On the helical face of this target, one tyrosine offers a broad aromatic ring with a polar hydroxyl at its edge, and a binder has to satisfy both. The target is a RelE/ParE family toxin from Lysobacter, the toxin half of a toxin-antitoxin pair, and the binder is a small helical protein of 94 residues. Every structure and outcome here is computed; nothing has been measured.

Target sequence: MIRFAPRAVADLEALHAYLSRHAGYVRADHELASLVDWCGSFSIFPHRGTLRDDVLPGLRVAHHRERTAVALRVDEAHARVAILAVYPRGRDVDAALQTIGA

Starting binder sequence: MASEKEKEYLKELVDAVEALLEYAEGKMPPEEVKKIIKEGKKILKEMEDSEEKVTLGVFVHLFSFFVDNGEPPSELPEYKGLLLELLEKIKKKL

Backbone model:
């Protein structure tokens, strides 16, 4: 089961708005759909990305198309993956991850 | 100032958001909401740019993903609160 946390939904809204402004709605909408569909792959391959247990137990960071980073947490006991945050291209992910643990 | 065509689109989006809320509450079968999502995607492409269009676009993709994968939003009310806020914003433009 894949769940999007409220922070991740807000990040997706911000990303969609940014892409719509710079590339137009149709292109931005396609990119967003691709990202959401790619997040579905974690239901099959939940251990993708770089493990960041130093920030939060079970936290991983994976990159979509070498651009957008997604922070996710795997809950093996309940067979769930939570998408916690979405970071656009150019974001200092290491710095951004410090706010997830707070 | 919304044109008559834009007001018709907004009315259809109200129906779409209400359907997403019903699906999130377990009150709508996935086959029915999938049809509404498909029409919502079409309408959104034709509408004028707005904050509401961008936000609804995100939810349309998230719920399309949940429906296609048989994974309804089941445990957390965060989607409901966000959808209710969106519904209020759309209704204010009518």
């Amino acid at each position: 089961m894949i769940r999007f946390a409220p922070r991740a939904v807000a990040d997706l809204e911000a990303l969609h708005a940014y892409l719509s402004r710079h590339a137009g709605y149709v292109r931005a909408d396609h990119e967003l759909a691709s990202l959401v569909d790619w997040c579905g792959s974690f239901s099959i391959f939940p251990h993708r990305g770089t493990l960041r247990d130093d920030v939060l137990p079970g936290l991983r960071v994976a990159h979509h198309r070498e651009r957008t980073a997604v922070a996710l947490r795997v809950d093996e006991a309940h067979a769930r993956v939570a998408i916690l945050a979405v970071y656009p291209r150019g974001r200092d992910v290491d710095a951004a991850l410090q706010t997830i643990g707070a | 100032m919304a044109s008559e065509k834009e007001k018709e689109y907004l009315k259809e989006l109200v129906d779409a958001v209400e359907a997403l809320l019903e699906y999130a509450e377990g009150k709508m079968p996935p086959e029915e909401v999938k049809k509404i999502i498909k029409e919502g995607k079409k309408i959104l492409k034709e509408m004028e740019d707005s904050e509401e269009k961008v936000t609804l676009g995100v939810f349309v993709h998230l719920f399309s993903f949940f429906v296609d994968n048989g994974e309804p939003p089941s445990e957390l009310p965060e989607y409901k609160g966000l959808l209710l806020e969106l519904l209020e914003k759309i209704k204010k433009k009518l």

That tyrosine is Y25. In the starting design, the binder's L44 and K53 pack on it. Further along the binder's helix 3, V54 and V58 meet the target's H16, A17, L12, E13 and L32, H61 hydrogen-bonds to D29, and L62, F65 and F66 cover F4, I2, V36 and G40. Helix 4 adds E75 and E78, which form salt bridges with the target's R80 and R3, and Y79, which hydrogen-bonds to the backbone of F4. This is the first baseline; a design replaces it only by outranking it.

## D to I at position 49

D49 sits in a loop of the binder and makes only slight contact with the target's Y25. What happens when its charge is swapped for a greasy, branched side chain?

By the score, the design is neither superior nor inferior, and the baseline stays. I49 makes light contact with the target's S20 and Y25, probably too little for the change to matter.

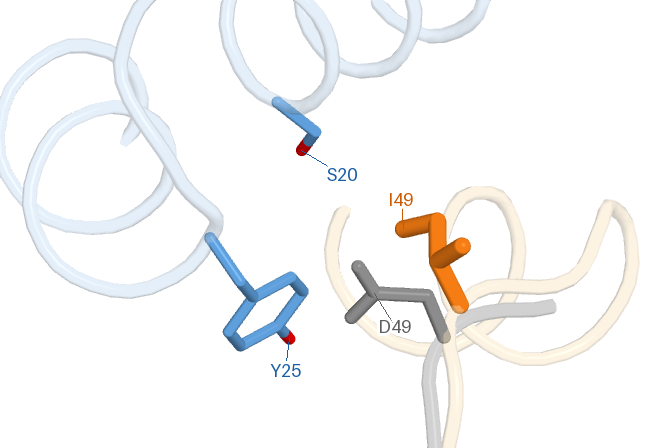
D49I in close-up, with the target's S20 and Y25; the old side chain is gray, the new one orange and the target's residues blue. Only one of the repeated predictions is pictured each time, with dashes for its possible hydrogen bonds; a bond that most other predictions lack is treated as absent in the text.

## S to T at position 74

S74, at the binder's helix 4, has no lasting contact with the target. Does one extra methyl group there make a difference?

No difference shows in silico, so the baseline is unchanged. T74 finds no steady partner either, which likely explains the flat result.

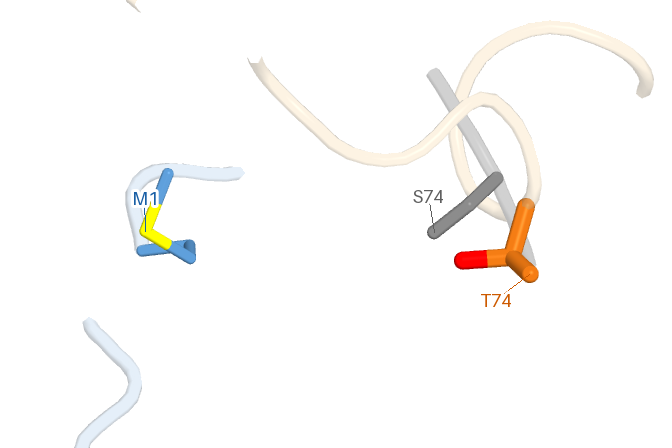
S74T in close-up, with the target's M1.

## K to D at position 53, F to D at position 66

Both residues are on helix 3 of the binder: K53 packs on the target's Y25, and F66 on its F4. Can the interface take an aspartate at both places?

This design is predicted to destabilize the complex severely, and the baseline holds. Neither new side chain settles into a reliable modelled position. Putting a short, charged group in place of an aromatic ring beside F4 probably hurts, but the pair was tried together, so the damage can't be divided between them.

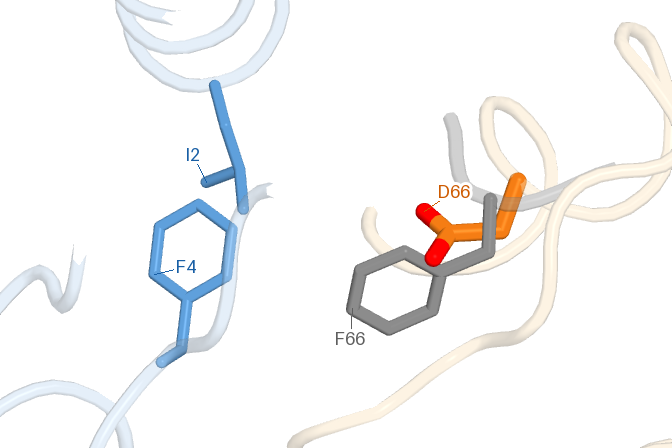
F66D in close-up, laid onto the earlier design's pose, with the target's I2 and F4.

## L to V at position 44, K to V at position 53

These two binder residues, on helices 2 and 3, both pack on the target's Y25. Will a pair of smaller valines still hold the ring?

The design underperforms in silico by a wide margin and is dropped. V44 keeps its packing on Y25, while V53 is left with a glancing contact, even though the binder's E48 now packs there too. Valine's shorter reach at position 53 may be part of the cause, though the two changes aren't separated.

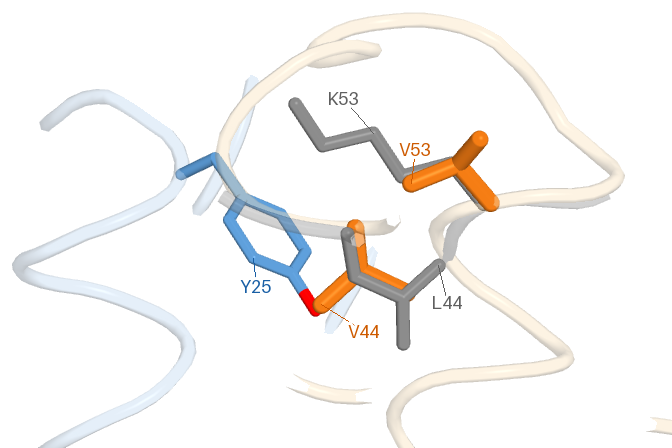
L44V and K53V in close-up, with the target's Y25.

## L to D at position 44

Here L44 changes alone. It packs on the target's Y25, whose hydroxyl could accept a polar partner. Is aspartate a good trade?

By the score the design is plainly inferior, and the baseline remains. D44 does gain a hydrogen bond to Y25 and still packs on it. Elsewhere, V54's backbone hydrogen bond to H16 and E75's salt bridge with R80 disappear. A likely cost is placing a charge where a greasy side chain had been.

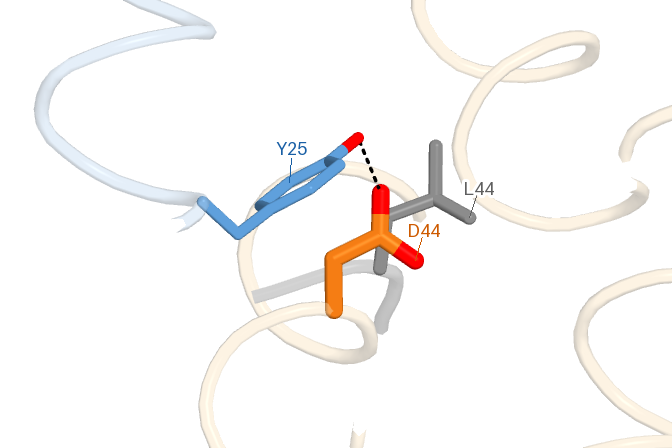
L44D in close-up, with the target's Y25.

## T to E at position 55

T55, on the binder's helix 3, lightly touches the target's E13. What does a longer, negatively charged side chain do there?

The score barely registers it, and the baseline stands. E55 packs on E13 but brings one negative charge close to another, so the added contact and the repulsion may roughly cancel.

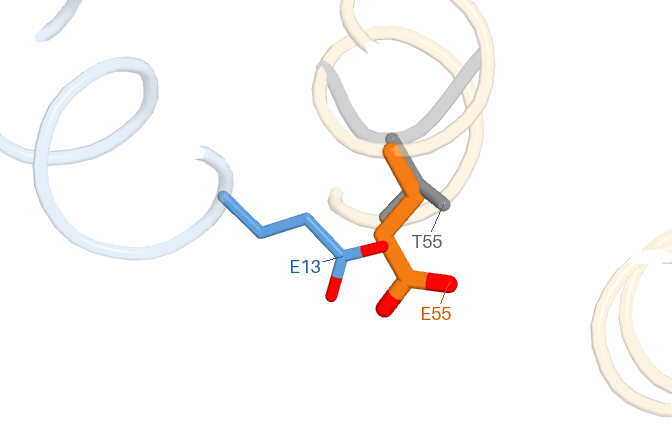
T55E in close-up, with the target's E13.

## T to S at position 55

The same threonine, with its light contact to the target's E13, now becomes the smaller serine. Does losing a methyl group matter?

This design outperforms the baseline in silico and becomes the new one. S55 hydrogen-bonds to E13, and the binder's H61 now packs on L32 as well. The likely reason is that a small, neutral hydroxyl can pair with E13's negative charge without repelling it.

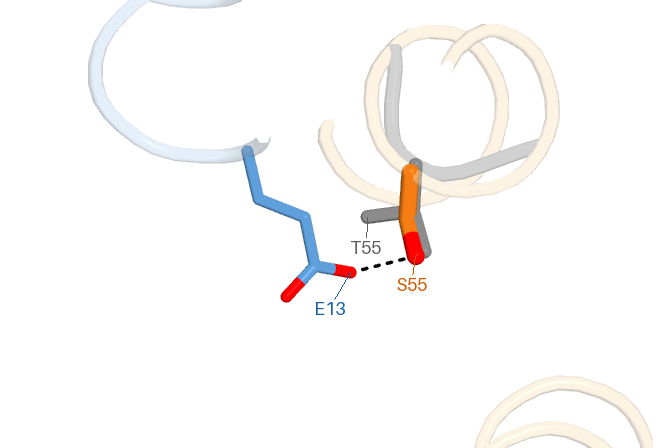
T55S in close-up, with the target's E13.

## V to H at position 54

V54 packs on the target's H16 and A17 and hydrogen-bonds to H16 through its backbone. What if its side chain is a histidine?

The design is predicted to stabilize the complex further, and it is carried forward as the baseline. H54 keeps the packing and a hydrogen bond to H16. Nearby, the binder's D49 forms a salt bridge with R21 and K45 packs on Y25, while L44 loses its packing there. Histidine probably suits the spot because its ring can both pack and hydrogen-bond.

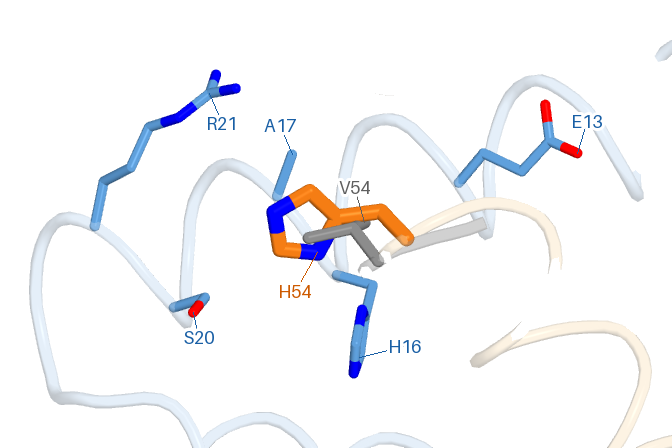
V54H in close-up, with the target's E13, H16, A17, S20 and R21.

## L to Q at position 62, Y to W at position 79

L62 packs on the target's F4 and V36. Y79, on helix 4, packs on F4 and V9 and hydrogen-bonds to F4's backbone. How do glutamine and tryptophan fare in their places?

By the score the design is far inferior, so the baseline is kept. Neither new side chain has a trustworthy modelled position. Glutamine's polar end is a doubtful match for F4 and V36, and tryptophan lacks tyrosine's hydroxyl; which change costs more is unknown.

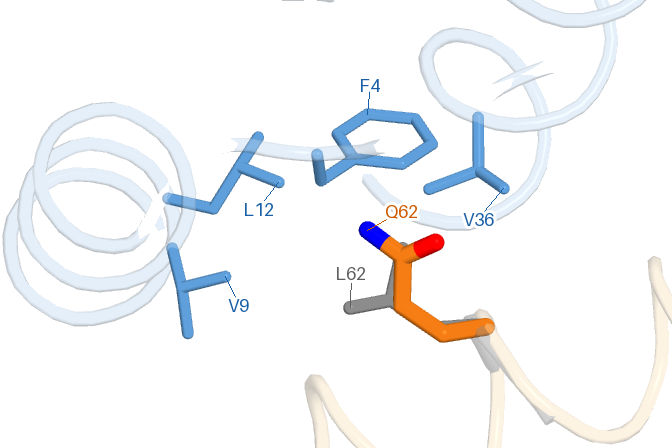
L62Q in close-up, with the target's F4, V9, L12 and V36.

## K to N at position 53

K53 packs on the target's Y25. Asparagine is polar but much shorter. Can it stand in, with nothing else altered?

It can't, according to the prediction: the complex is strongly destabilized and the baseline stays. N53 has no steady contact with the target, and the binder's K45 stops packing on V26. Asparagine is probably too short to cover the tyrosine as lysine does.

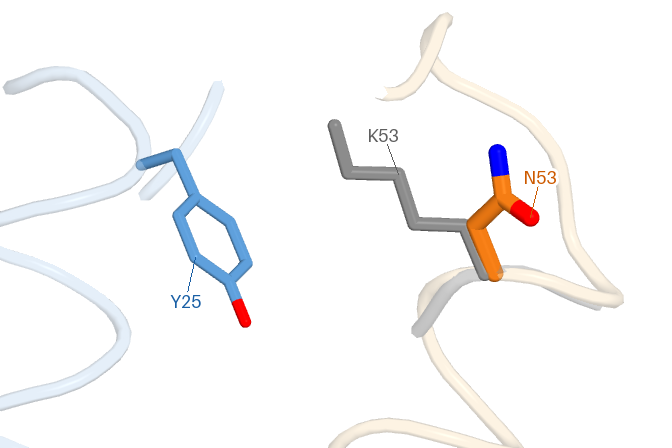
K53N in close-up, with the target's Y25.

## L to I at position 62

L62 packs on the target's F4 and V36. Does it matter if the same greasy bulk is branched differently?

Hardly at all in silico, and the baseline is retained. I62 packs on the same two residues. The binder's H61 picks up V36 as F65 lets go of it. Similar size and greasiness likely account for the even result.

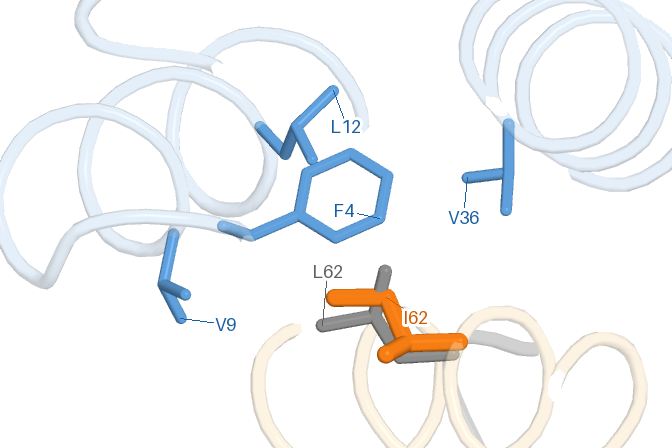
L62I in close-up, with the target's F4, V9, L12 and V36.

## F to N at position 65, E to I at position 78

F65 packs on the target's I2, V36 and G40, while E78 forms a salt bridge with R3. One change gives up an aromatic ring, the other a charge pair. What does the interface make of that?

The design is superior by the score and becomes the baseline. N65 still packs on V36 and hydrogen-bonds to D37, and I78 packs on R3. The binder's E71 also gains a hydrogen bond to I2's backbone, and P72 packs on M1. Asparagine's polar group suits charged D37, but the two changes came together, so neither earns the credit alone.

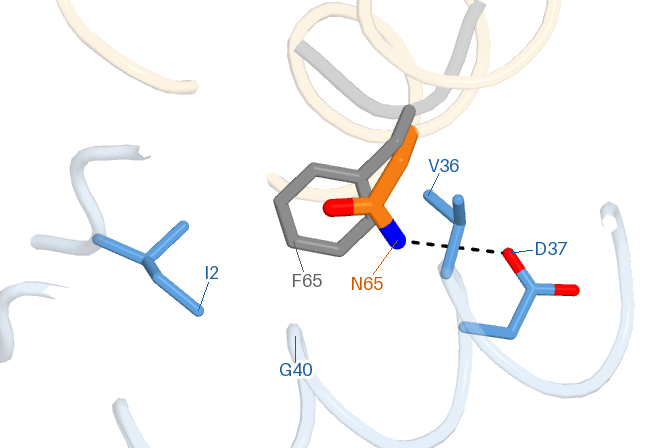
F65N in close-up, with the target's I2, V36, D37 and G40.

## E to V at position 71

E71, in a loop of the binder, packs on the target's M1 and hydrogen-bonds to the backbone of I2. Would a short greasy residue do as well next to M1 and I2?

The design underperforms in silico, and the baseline stays. V71 only grazes M1 and I2, and the binder's E75 loses its salt bridge with R80. Valine is probably too short to replace what glutamate reaches.

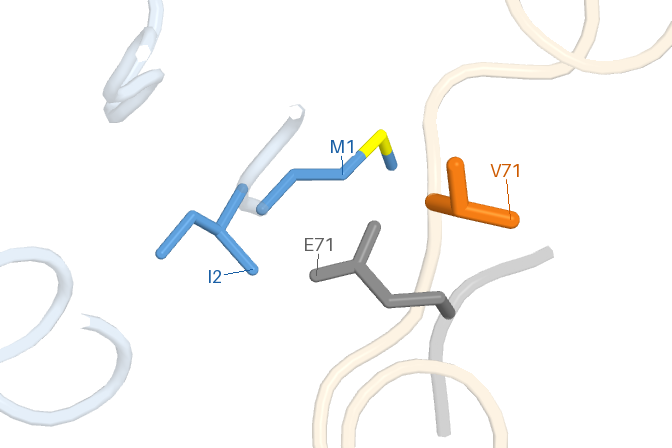
E71V in close-up, the old binder laid onto the new pose, with the target's M1 and I2.

## D to F at position 49

In this baseline D49 has a salt bridge with the target's R21. Could a large aromatic ring take over?

The prediction is a destabilized complex, so D49 is kept. F49 packs on A17 and R21, and the binder's H54 adds packing on Y25. Those contacts seemingly don't repay the loss of a negative charge facing R21's positive one.

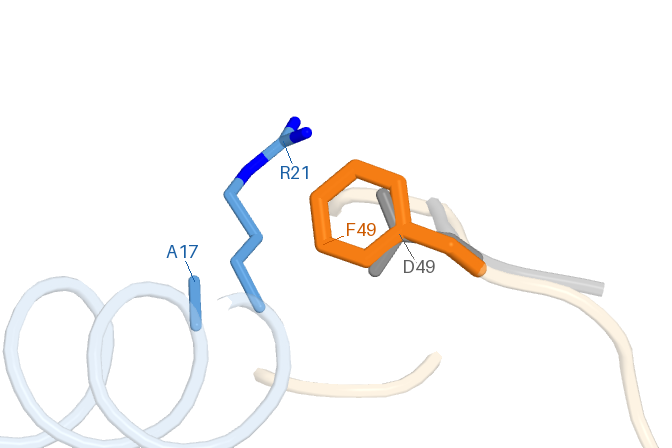
D49F in close-up, with the target's A17 and R21.

## L to D at position 44, on the current baseline

L44 now has just a light contact with the target's Y25, since the surroundings have shifted. Is aspartate more welcome here than before?

By the score it is far inferior, and the baseline is untouched. D44 again packs on Y25 and hydrogen-bonds to it, so the local contacts don't explain the drop. Farther off, K45 loses V26, E71 its bond to I2's backbone and P72 its packing on M1. The added charge remains a possible cause.

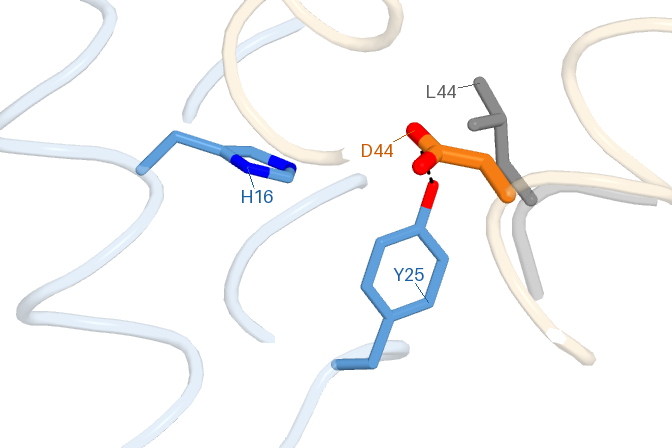
L44D in close-up, with the target's H16 and Y25.

## E to M at position 71

E71 packs on the target's M1 and hydrogen-bonds to I2's backbone. Methionine is about as long, but uncharged. Is length enough?

The design roughly ties with the baseline, which stays. M71 gives up the hydrogen bond but packs on I2, and that greasy contact may make up for it.

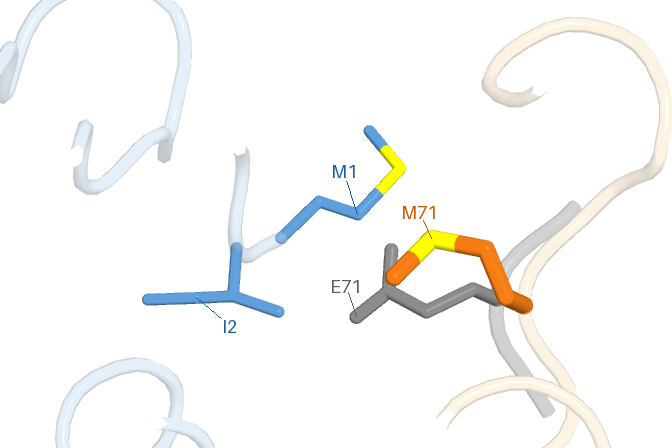
E71M in close-up, with the target's M1 and I2.

## L to E at position 82

L82, on helix 4, packs on the target's P6 and V9. What follows from a charge at this greasy spot?

Nothing clear: the design neither outperforms nor underperforms in silico, and the baseline remains. E82 loses P6 but still packs on V9, perhaps through the carbon chain below its charge.

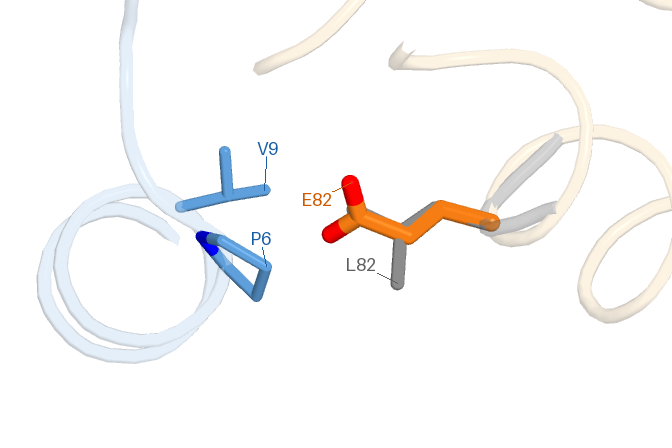
L82E in close-up, with the target's P6 and V9.

## L to T at position 62, Y to E at position 79

L62 packs on the target's F4 and V36; Y79 packs on F4 and hydrogen-bonds to its backbone. Can threonine and glutamate replace them?

The design is predicted to destabilize the complex, and the baseline is kept. T62 holds on to F4 and V36, but E79 only brushes P6, and the binder's F59 and F66 lose their packing on V9 and F4. Losing tyrosine's ring next to F4 may matter, though the changes were made jointly.

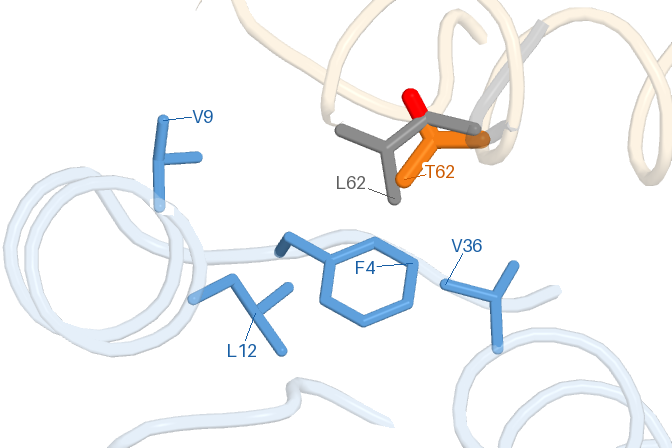
L62T in close-up, with the target's F4, V9, L12 and V36.

## K to R at position 53, F to M at position 59

K53 packs on the target's Y25, and F59, also on helix 3, on V9. Do arginine and methionine serve equally well?

They are inferior by the score, so the baseline stands. R53 still packs on Y25, but M59 merely skims V9, and K45 loses Y25. Methionine's lack of a flat ring may contribute; the pairing leaves that open.

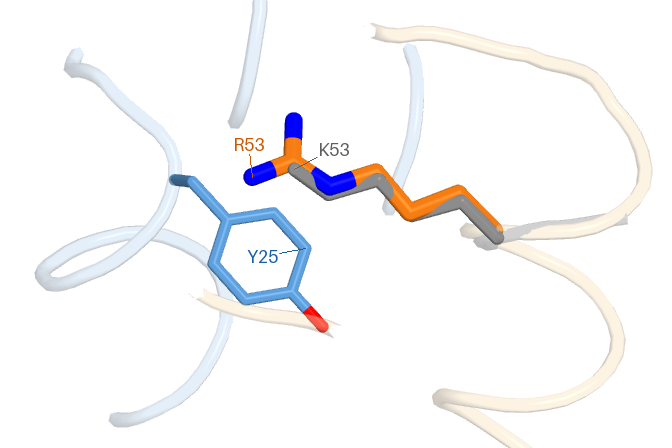
K53R in close-up, with the target's Y25.

The overall best is therefore the design that introduced N65 and I78, which also carries H54 and S55. It is predicted to be far superior to the start.

Final binder sequence: MASEKEKEYLKELVDAVEALLEYAEGKMPPEEVKKIIKEGKKILKEMEDSEEKHSLGVFVHLFSNFVDNGEPPSELPIYKGLLLELLEKIKKKL

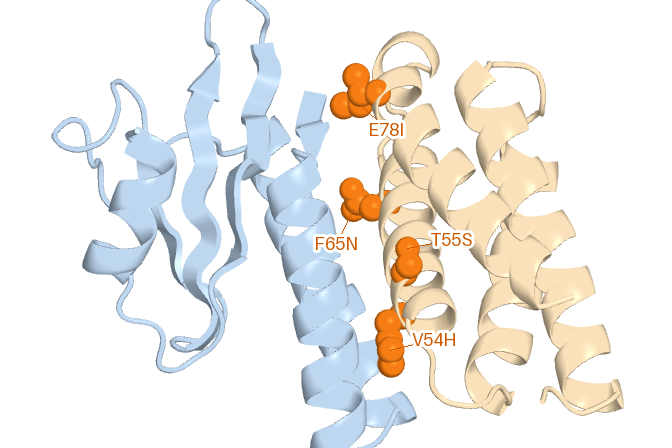
The whole final complex, target pale blue and binder pale orange, with the side chains that differ from the start as orange spheres.

## What this target wants from a binder

Around the target's Y25, the predictions favor a long lysine at position 53 and a greasy residue at 44. Asparagine at 53 fails on its own, and aspartate at 44 fails twice despite its hydrogen bond. Arginine at 53 keeps the contact but was tried only alongside another change.

Beside H16 and E13, they favor side chains that hydrogen-bond: histidine at 54 and a small, neutral serine at 55. Glutamate at 55 gains nothing. At 49, aspartate is worth keeping once it pairs with R21.

Against F4 and V36, position 62 accepts leucine or isoleucine. Tyrosine at 79 and phenylalanine at 59 and 66 look worth keeping, though their replacements were tested only in pairs. Asparagine at 65, near D37, and isoleucine at 78, on R3, are favored together, not proven separately.

At the M1 and I2 edge, position 71 needs reach: glutamate or methionine, not valine. Position 82 tolerates even a charge. Above all, avoid short side chains where a long one covers the target, and don't count a new hydrogen bond as a gain until the rest of the interface is checked.